# Sequence edits in a minibinder against nicotinamide-nucleotide amidase

The target is nicotinamide-nucleotide amidase from Actinomycetes.

Target sequence: MTTLIDGAQPLLDDIAARARTSGVRVAVAESLTAGLLATQLGAAEGASTWFAGGVVSYLDEVKFTVLGVDPGPVVTARCAEQMADGVARLTGADVTVSVTGVGGPGPQEGRPAGTVFVGGHLRGTARHEEHHLPGDPEDVLTGTVLRALEMLRRLLDEA

Starting binder sequence: SALEAALLREALDYLADFERAVKQDGSQEVSISGFKLKDGTTVDIKLAKDKDGKIRVRVRARPKGSDKWTVYKVEGGKITYLREAPADDKDSLD

The predicted pose of the binder on its target:
């Protein structure tokens, strides 16, 4: 049994309904969340029919070699967009989201804890969001997952 | 105008999500970049709590091929023109 993050269930219900209606496949690329986003999506209704899976690129070099992110800083909008694009190429998914950021408690790449980029990919078109989330590392991770689910729902609405 | 109506609709959708995020986990701001309308217009949106706890909503739009952003505010369910900014301006929503 998978424990859902508080607030995730309504988002997951909407995502599952929209993915089924649109006939699209979904994938994710994670870093700081270490598979927590994929776990939530795998618990959604009918996931085997629309959720293609994902990549956890926890170390920077996995982002570079597996997802095709250009070597360089990874707490960036560019890295988030490239992660989403990379997992779309690898999985064939129509819609992808990605997350990279600073879970804390300390800073990374000169960015304070809670700095998170959510990337989005819809059939070759990329976008990103930059978020500043409060709280301890666990709060940042759960907030990141919720922001990624909101992006995914929005992209599915546009599909 | 049809553009302003589309921008308002998108901004209000993001506002609803941001209001929920503020309640759920204390989110302080979000910047959305790279969103495109169907006609190719690029839209950036910034939502942030100000010092009074009110949420400020700024939108900028740049039609395909334009060298300028048009910057708006969204307040009370209405969208209002603020100014133009050069296409290379990184700070027009601040």
């Amino acid at each position: 049994m998978t424990t859902l993050i508080d607030g995730a269930q309504p988002l997951l219900d909407d995502i599952a309904a929209r993915a089924r209606t649109s006939g699209v496949r979904v994938a994710v690329a994670e870093s700081l969340t270490a598979g927590l986003l994929a776990t939530q999506l795998g618990a959604a209704e009918g996931a085997s029919t629309w959720f293609a899976g994902g990549v956890v690129s926890y170390l920077d070099e996995v982002k570079f070699t597996v997802l095709g992110v250009d070597p360089g800083p990874v707490v960036t909008a560019r890295c988030a967009e490239q992660m989403a694009d990379g997992v779309a190429r690898l999985t064939g998914a129509d819609v992808t989201v990605s997350v990279t950021g600073v879970g804390g408690p300390g800073p990374q790449e000169g960015r304070p804890a809670g700095t998170v980029f959510v990337g989005g990919h819809l059939r070759g078109t990329a976008r990103h969001e930059e978020h500043h989330l409060p709280g301890d590392p666990e709060d940042v991770l759960t907030g990141t997952v919720l922001r990624a689910l909101e992006m995914l729902r929005r992209l599915l609405d546009e599909a | 105008s049809a553009l302003e109506a589309a921008l308002l609709r998108e901004a209000l959708d993001y506002l609803a999500d941001f209001e929920r995020a503020v309640k759920q986990d204390g989110s302080q701001e979000v910047s959305i970049s790279g969103f495109k309308l169907k006609d190719g217009t690029t839209v950036d949106i910034k939502l942030a709590k100000d010092k009074d706890g009110k949420i400020r909503v700024r939108v900028r739009a740049r039609p395909k091929g334009s060298d300028k952003w048009t910057v708006y505010k969204v307040e009370g369910g209405k969208i209002t023109y603020l100014r133009e900014a050069p296409a290379d301006d990184k700070d027009s929503l601040d």

The structures and binding effects reported here, however plausible, are computed predictions rather than measurements.

## 1. p.Tyr14Leu + p.Ala21Ser + p.Val30Met

Once p.Tyr14Leu + p.Ala21Ser + p.Val30Met is introduced, the predicted interaction with the target strengthens greatly, and this variant becomes the incumbent. In the binder's first helix, Leu14 still rests against target Arg154 but lacks the tyrosine's hydrogen bond, while Ser21 makes fuller contact with target Arg147. In the first strand, Met30 keeps the valine's contact with target His131 and also reaches Glu129. Broader packing may explain the gain, but no single edit can be credited.

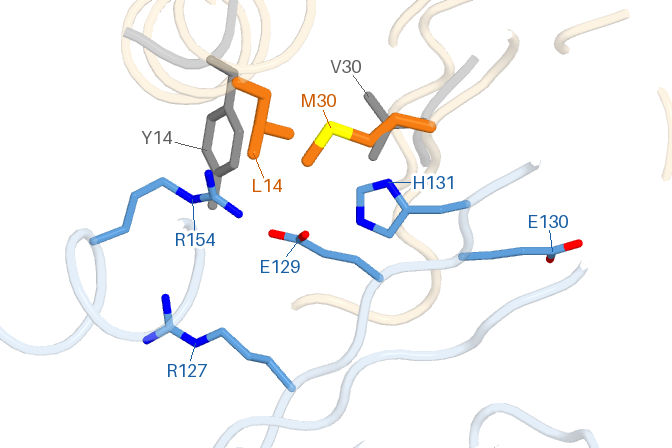
The p.Val30Met and p.Tyr14Leu edits, with old side chains in gray, new ones in orange, and target Arg127, Glu129, Glu130, His131 and Arg154 in blue. These views use one predicted model apiece and draw its polar contacts as dashes; the text counts only contacts that most of the models share.

## 2. p.Ser27Trp

If the binder takes on p.Ser27Trp, its engagement with the target is expected to be impaired. Ser27, in a binder loop, only grazes target His132, Leu133 and Pro134. The tryptophan finds no lasting contact and the binder docks differently, which suggests that a bulky ring is hard to accommodate here.

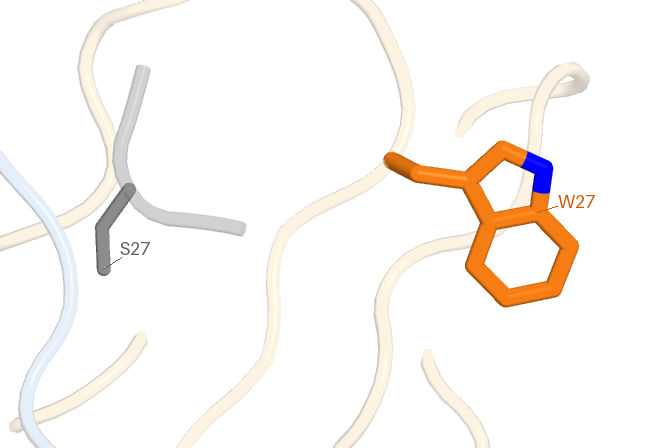
The p.Ser27Trp edit, with the previous binder superimposed on the new pose.

## 3. p.Leu14Ile

Relative to the incumbent, p.Leu14Ile is predicted to bind worse. Both isomers lie against target Arg154, and binder Ser33 trades a side-chain hydrogen bond to target His128 for a backbone one. The contacts do not clearly explain the loss, although isoleucine's branched beta carbon generally suits a helix less well.

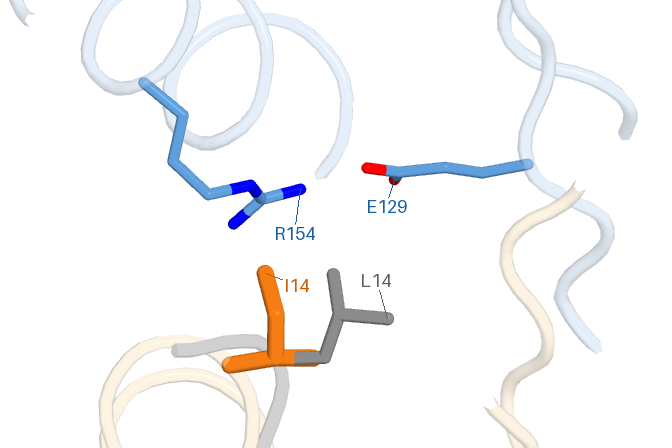
The p.Leu14Ile edit beside target Glu129 and Arg154.

## 4. p.Asp13Glu

For p.Asp13Glu, the computed consequence is that binding improves, and the edit is carried forward. Asp13, in the binder's first helix, has no persistent partner on the target, whereas Glu13 reaches target Arg154. The extra methylene probably helps the acid meet that basic side chain, outweighing its new proximity to the negative charge of target Asp157.

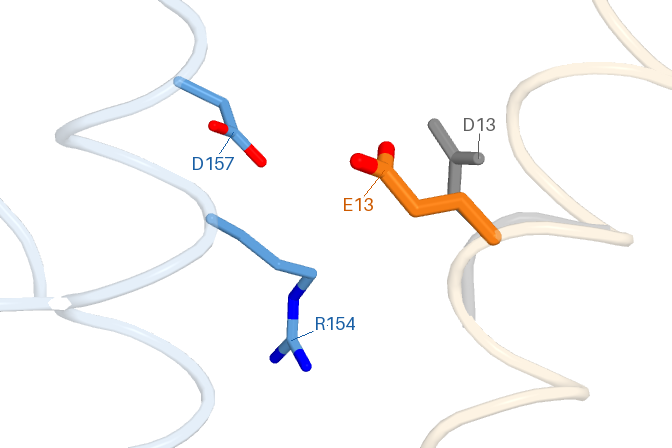
The p.Asp13Glu edit with target Arg154 and Asp157.

## 5. p.Glu29Phe

With p.Glu29Phe, predicted binding goes down sharply. This binder strand position keeps its backbone hydrogen bond to target His132, and the ring replaces a charge repulsion with packing against target Glu130. That looks favorable locally, but binder Glu13 loses contact with target Arg154, and binder Met30 with target Glu129. The cost may lie in these wider rearrangements.

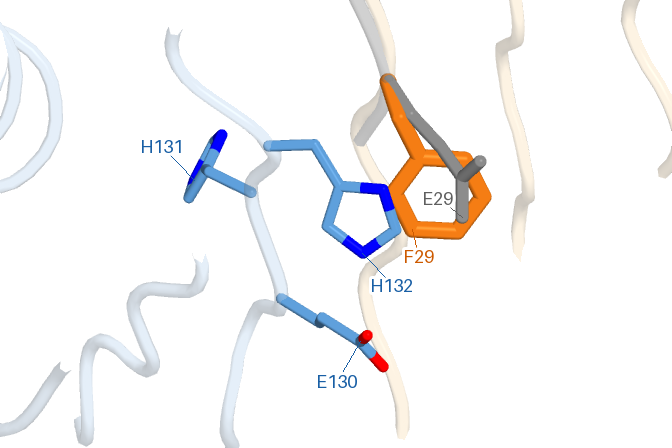
The p.Glu29Phe edit alongside target Glu130, His131 and His132.

## 6. p.Gln24Glu

The p.Gln24Glu variant is compared with the incumbent, and its modelled binding is judged far worse. Gln24, in the binder's first helix, forms a hydrogen bond to the backbone of target Asp6. With glutamate, the binder cannot be placed reliably, so its contacts are unknown. One possible cause is the exchange of a neutral hydrogen-bond donor for a charged group that only accepts.

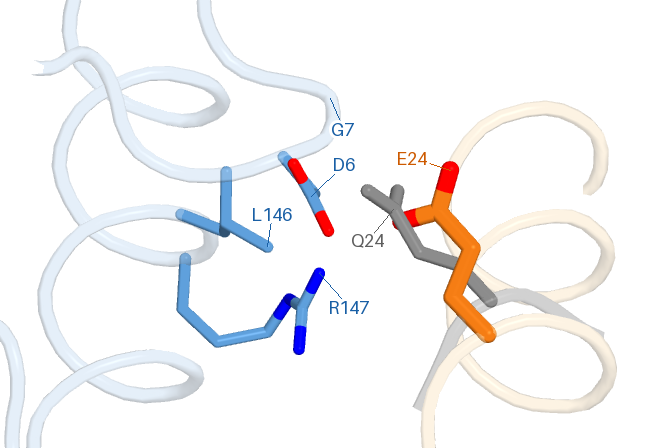
The p.Gln24Glu edit with target Asp6, Gly7, Leu146 and Arg147.

## 7. p.Gly34Ser

Once p.Gly34Ser is introduced, the modelled interaction strengthens, and the edit joins the incumbent. Gly34, in the binder's first strand, has no regular target contact. Ser34 lies against target His128 and forms both backbone and side-chain hydrogen bonds with it. Serine is less flexible than glycine and may steady the pairing of the two strands. Elsewhere, target Arg147 loses its salt bridge to binder Asp25 and gains hydrogen bonds to binder Ser27.

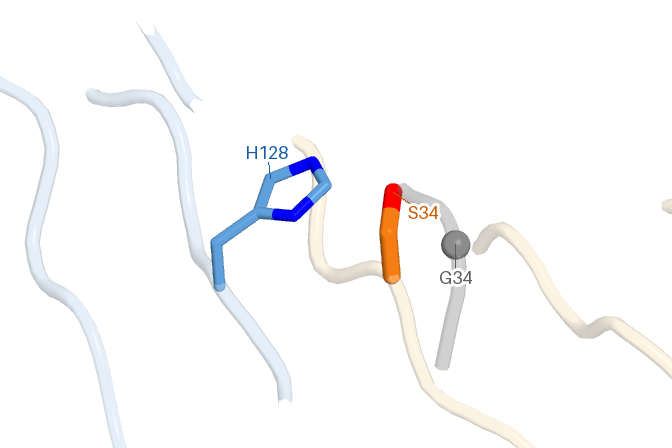
The p.Gly34Ser edit and target His128, with the previous binder superimposed on the new pose.

## 8. p.Gly26Ile + p.Ser27Tyr + p.Gln28Thr

If the binder takes on p.Gly26Ile + p.Ser27Tyr + p.Gln28Thr, its engagement is predicted to suffer. The rewritten loop gains packing: Ile26 meets target Thr142 and Leu146, Tyr27 meets target Pro134, and Thr28 meets target His131 and Leu133. Although Thr28 also bonds to target Arg147, the hydrogen bonds from binder Ser27 to that arginine and from binder Gln28 to target His131 disappear. The original polar network may be worth more, though the edits are not separated.

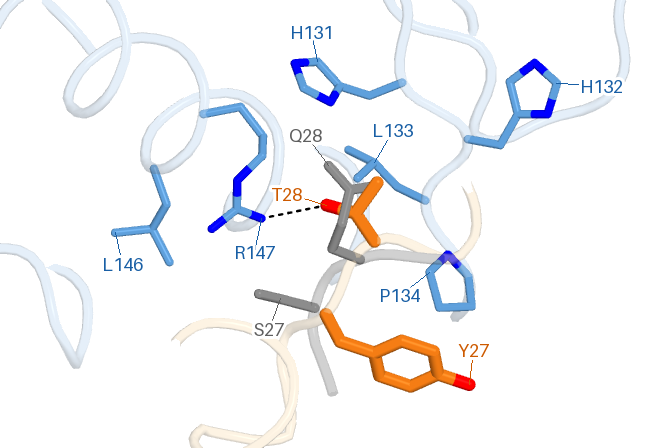
The p.Gln28Thr and p.Ser27Tyr edits among target His131, His132, Leu133, Pro134, Leu146 and Arg147.

## 9. p.Glu13Ala + p.Arg20Glu + p.Phe35Leu

Relative to the incumbent, p.Glu13Ala + p.Arg20Glu + p.Phe35Leu is expected to bind worse. In the binder helix, Ala13 scarcely reaches target Arg154, and Glu20 loses the arginine's faint contact with target Glu150. In the binder strand, Leu35 gives up the ring's contact with target Arg127. Binder Ser27 also releases target Arg147. Any of these losses could contribute.

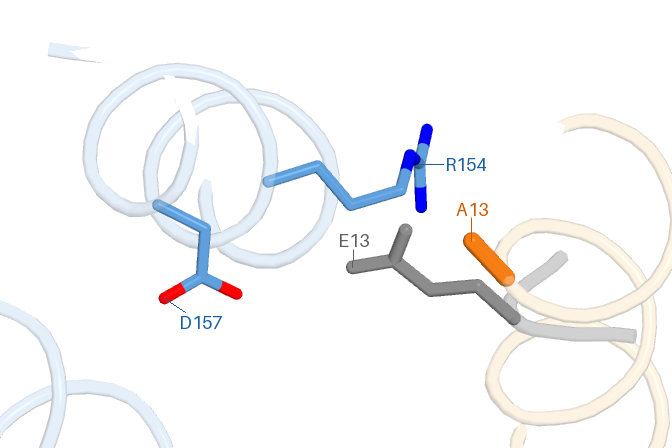
The p.Glu13Ala edit with target Arg154 and Asp157.

## 10. p.Leu14Asp

For p.Leu14Asp, the computed consequence is that binding worsens greatly. Binder Asp14 replaces leucine's packing against target Arg154 with a salt bridge, but also brings negative charge close to target Glu129, and the bonds between binder Ser27 and target Arg147 are lost. A site flanked by both charges appears better served by a nonpolar, helix-favoring side chain.

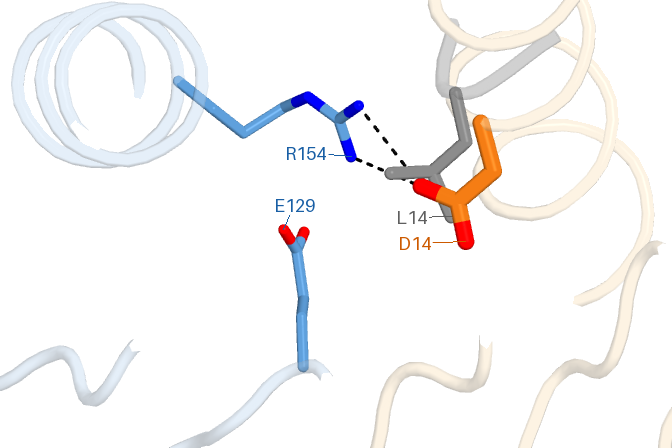
The p.Leu14Asp edit beside target Glu129 and Arg154.

## 11. p.Arg20Gln

With p.Arg20Gln, predicted binding goes down. Arg20, in the binder helix, only brushes target Glu150, and Gln20 has no stable target contact. The backbone of binder Ser27 also loses its bond to target Arg147. The arginine may supply a longer-range attraction to Glu150 that a neutral or acidic residue cannot.

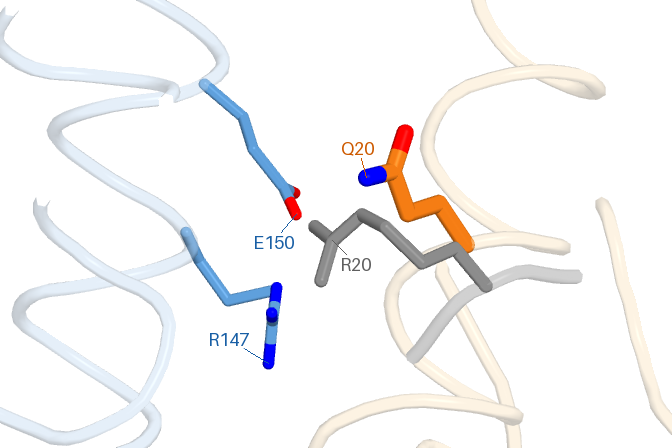
The p.Arg20Gln edit with target Arg147 and Glu150.

## 12. p.Ser34Gln

The p.Ser34Gln variant is set against the incumbent, and its modelled binding is judged worse. Binder Gln34 retains none of serine's contacts with target His128, including the backbone pairing. The binder loop also loses hydrogen bonds to target Arg147 and His131. Polarity alone seems insufficient at position 34, where the longer amide probably fits poorly.

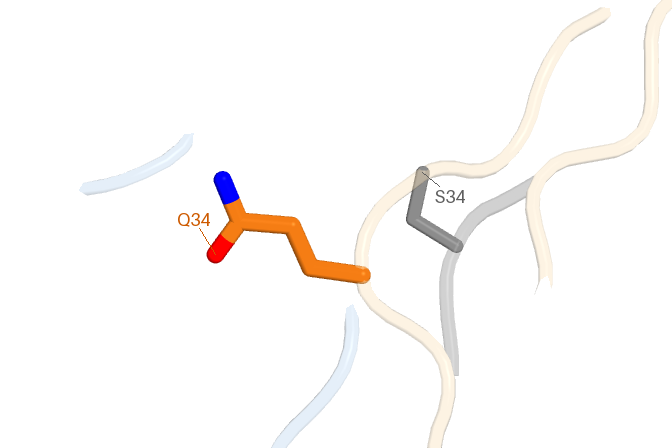
The p.Ser34Gln edit, with the previous binder superimposed on the new pose.

## 13. p.Asp17Arg + p.Asp25Trp + p.Ser27Asp

Once p.Asp17Arg + p.Asp25Trp + p.Ser27Asp is introduced, the predicted interaction weakens greatly. Asp17, in the binder helix, forms salt bridges with target Arg153 and Arg154, whereas Arg17 pairs with target Asp157. The binder shifts, and its Glu13 and Leu14 come away from target Arg154. Binder Trp25 only skims target Arg147, and binder Asp27 loses serine's bonds to it. Charge reversal beside two arginines is a plausible cause, but it is not tested alone.

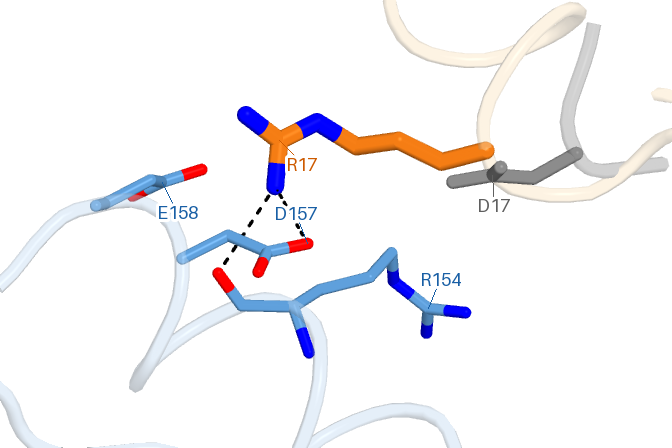
The p.Asp17Arg edit and target Arg154, Asp157 and Glu158, with the previous binder superimposed on the new pose.

## 14. p.Ser31Asp

If the binder takes on p.Ser31Asp, its engagement is expected to be severely impaired. Ser31, in the binder strand, sits against target His131. Asp31 instead forms hydrogen bonds with target His132 and the Glu130 backbone, but its carboxylate lies near that of Glu130. Binder Gln28 meanwhile loses its contacts with target His131 and Arg147. Repulsion and loop disruption probably outweigh the added bonds.

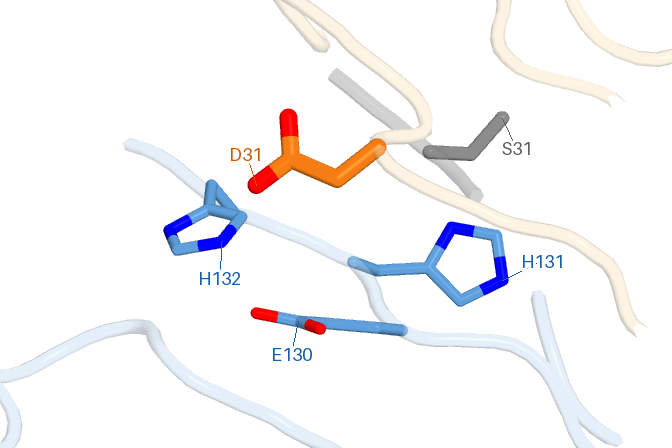
The p.Ser31Asp edit alongside target Glu130, His131 and His132.

## 15. p.Ser27Asp

Relative to the incumbent, p.Ser27Asp alone is predicted to bind worse. An acid might seem a natural partner for target Arg147, yet binder Asp27 loses serine's hydrogen bonds to it and merely grazes target Pro134. The loop may depend on serine's particular geometry. The decline is smaller than in variant 13, suggesting that the other edits there add to the damage.

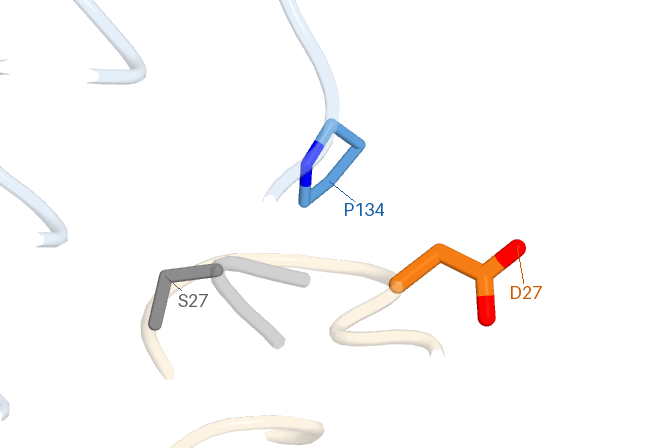
The p.Ser27Asp edit and target Pro134, with the previous binder superimposed on the new pose.

## 16. p.Ser34Tyr

For p.Ser34Tyr, the computed consequence is that binding worsens greatly. Binder Tyr34 preserves backbone pairing and packing with target His128 but loses the side-chain hydrogen bond, and the backbone of binder Ser27 releases target Arg147. Together with the glycine and glutamine results, this points to a preference for a small hydroxyl-bearing residue, although the contacts hardly account for so large a drop.

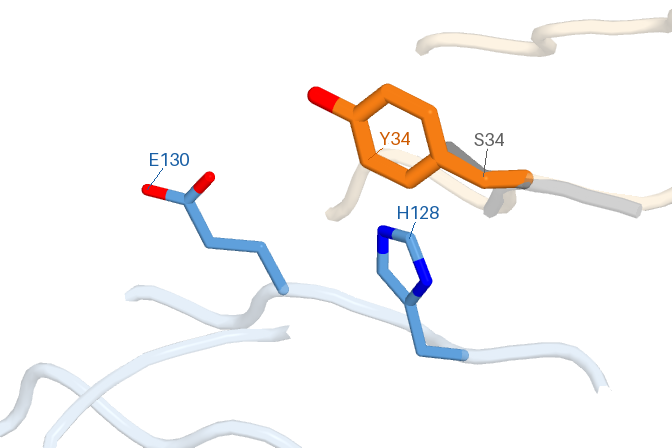
The p.Ser34Tyr edit with target His128 and Glu130.

## 17. p.Glu4Phe + p.Arg20Leu + p.Met30Arg

With p.Glu4Phe + p.Arg20Leu + p.Met30Arg, predicted binding goes down steeply. Binder position 4 has no lasting target contact in either form, and Leu20 trades a marginal contact with target Glu150 for equally marginal ones with target Asp6 and Gly7. Binder Arg30 loses methionine's packing and backbone bond with target His132, as binder Glu29 loses its own backbone bond there. Frayed strand pairing is a likely cause, but no edit is isolated.

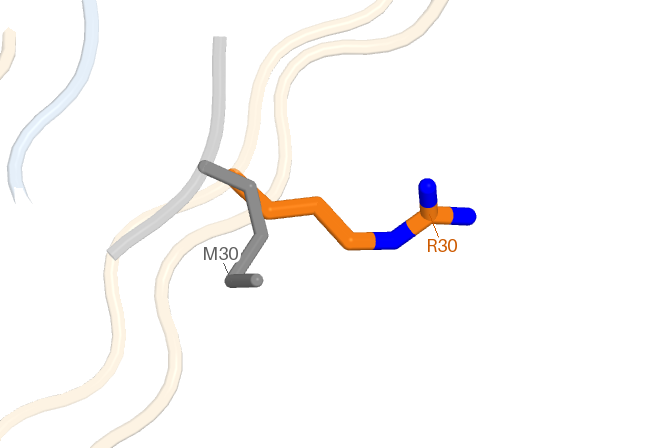
The p.Met30Arg edit, with the previous binder superimposed on the new pose.

## Final design and target preferences

The best design is variant 7, which carries p.Asp13Glu + p.Tyr14Leu + p.Ala21Ser + p.Val30Met + p.Gly34Ser. It is predicted to bind far better than the starting binder, and its interface is modelled with confidence.

Final binder sequence: SALEAALLREALELLADFERSVKQDGSQEMSISSFKLKDGTTVDIKLAKDKDGKIRVRVRARPKGSDKWTVYKVEGGKITYLREAPADDKDSLD

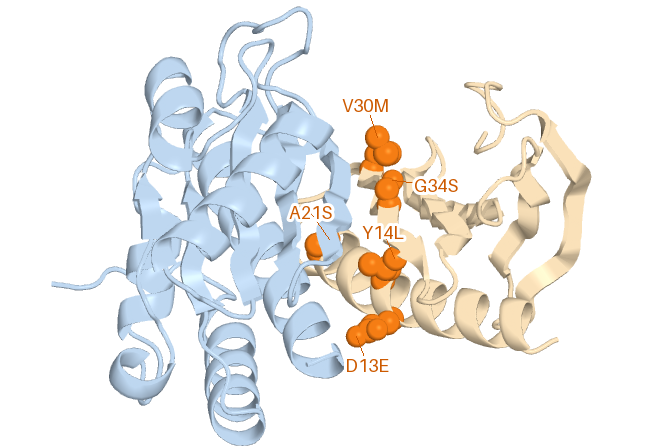
The final complex, with the target in pale blue, the binder in pale orange, and side chains that differ from the start as orange spheres.

The predictions favor a binder whose strand, residues 29 to 35, pairs through its backbone with target His128, Glu130 and His132. Along it they favor glutamate at 29, methionine at 30, a small neutral residue at 31 and serine at 34, with Phe35 against target Arg127.

On the binder helix, they favor surrounding target Arg154 with the longer acid at 13, leucine at 14 and an aspartate at 17 that also bridges to target Arg153. Binder Arg20 and Gln24 are best retained despite their sparse contacts. In the binder loop, the neutral polar Ser27 and Gln28 supply hydrogen bonds to target Arg147 and His131.

The predictions disfavor acids at binder positions 14, 24, 27 and 31, isoleucine at 14, phenylalanine at 29 and large side chains at 27 and 34. An added local contact is a poor guide to modelled binding when the same edit loosens the strand pairing or the hold on target Arg147 and Arg154.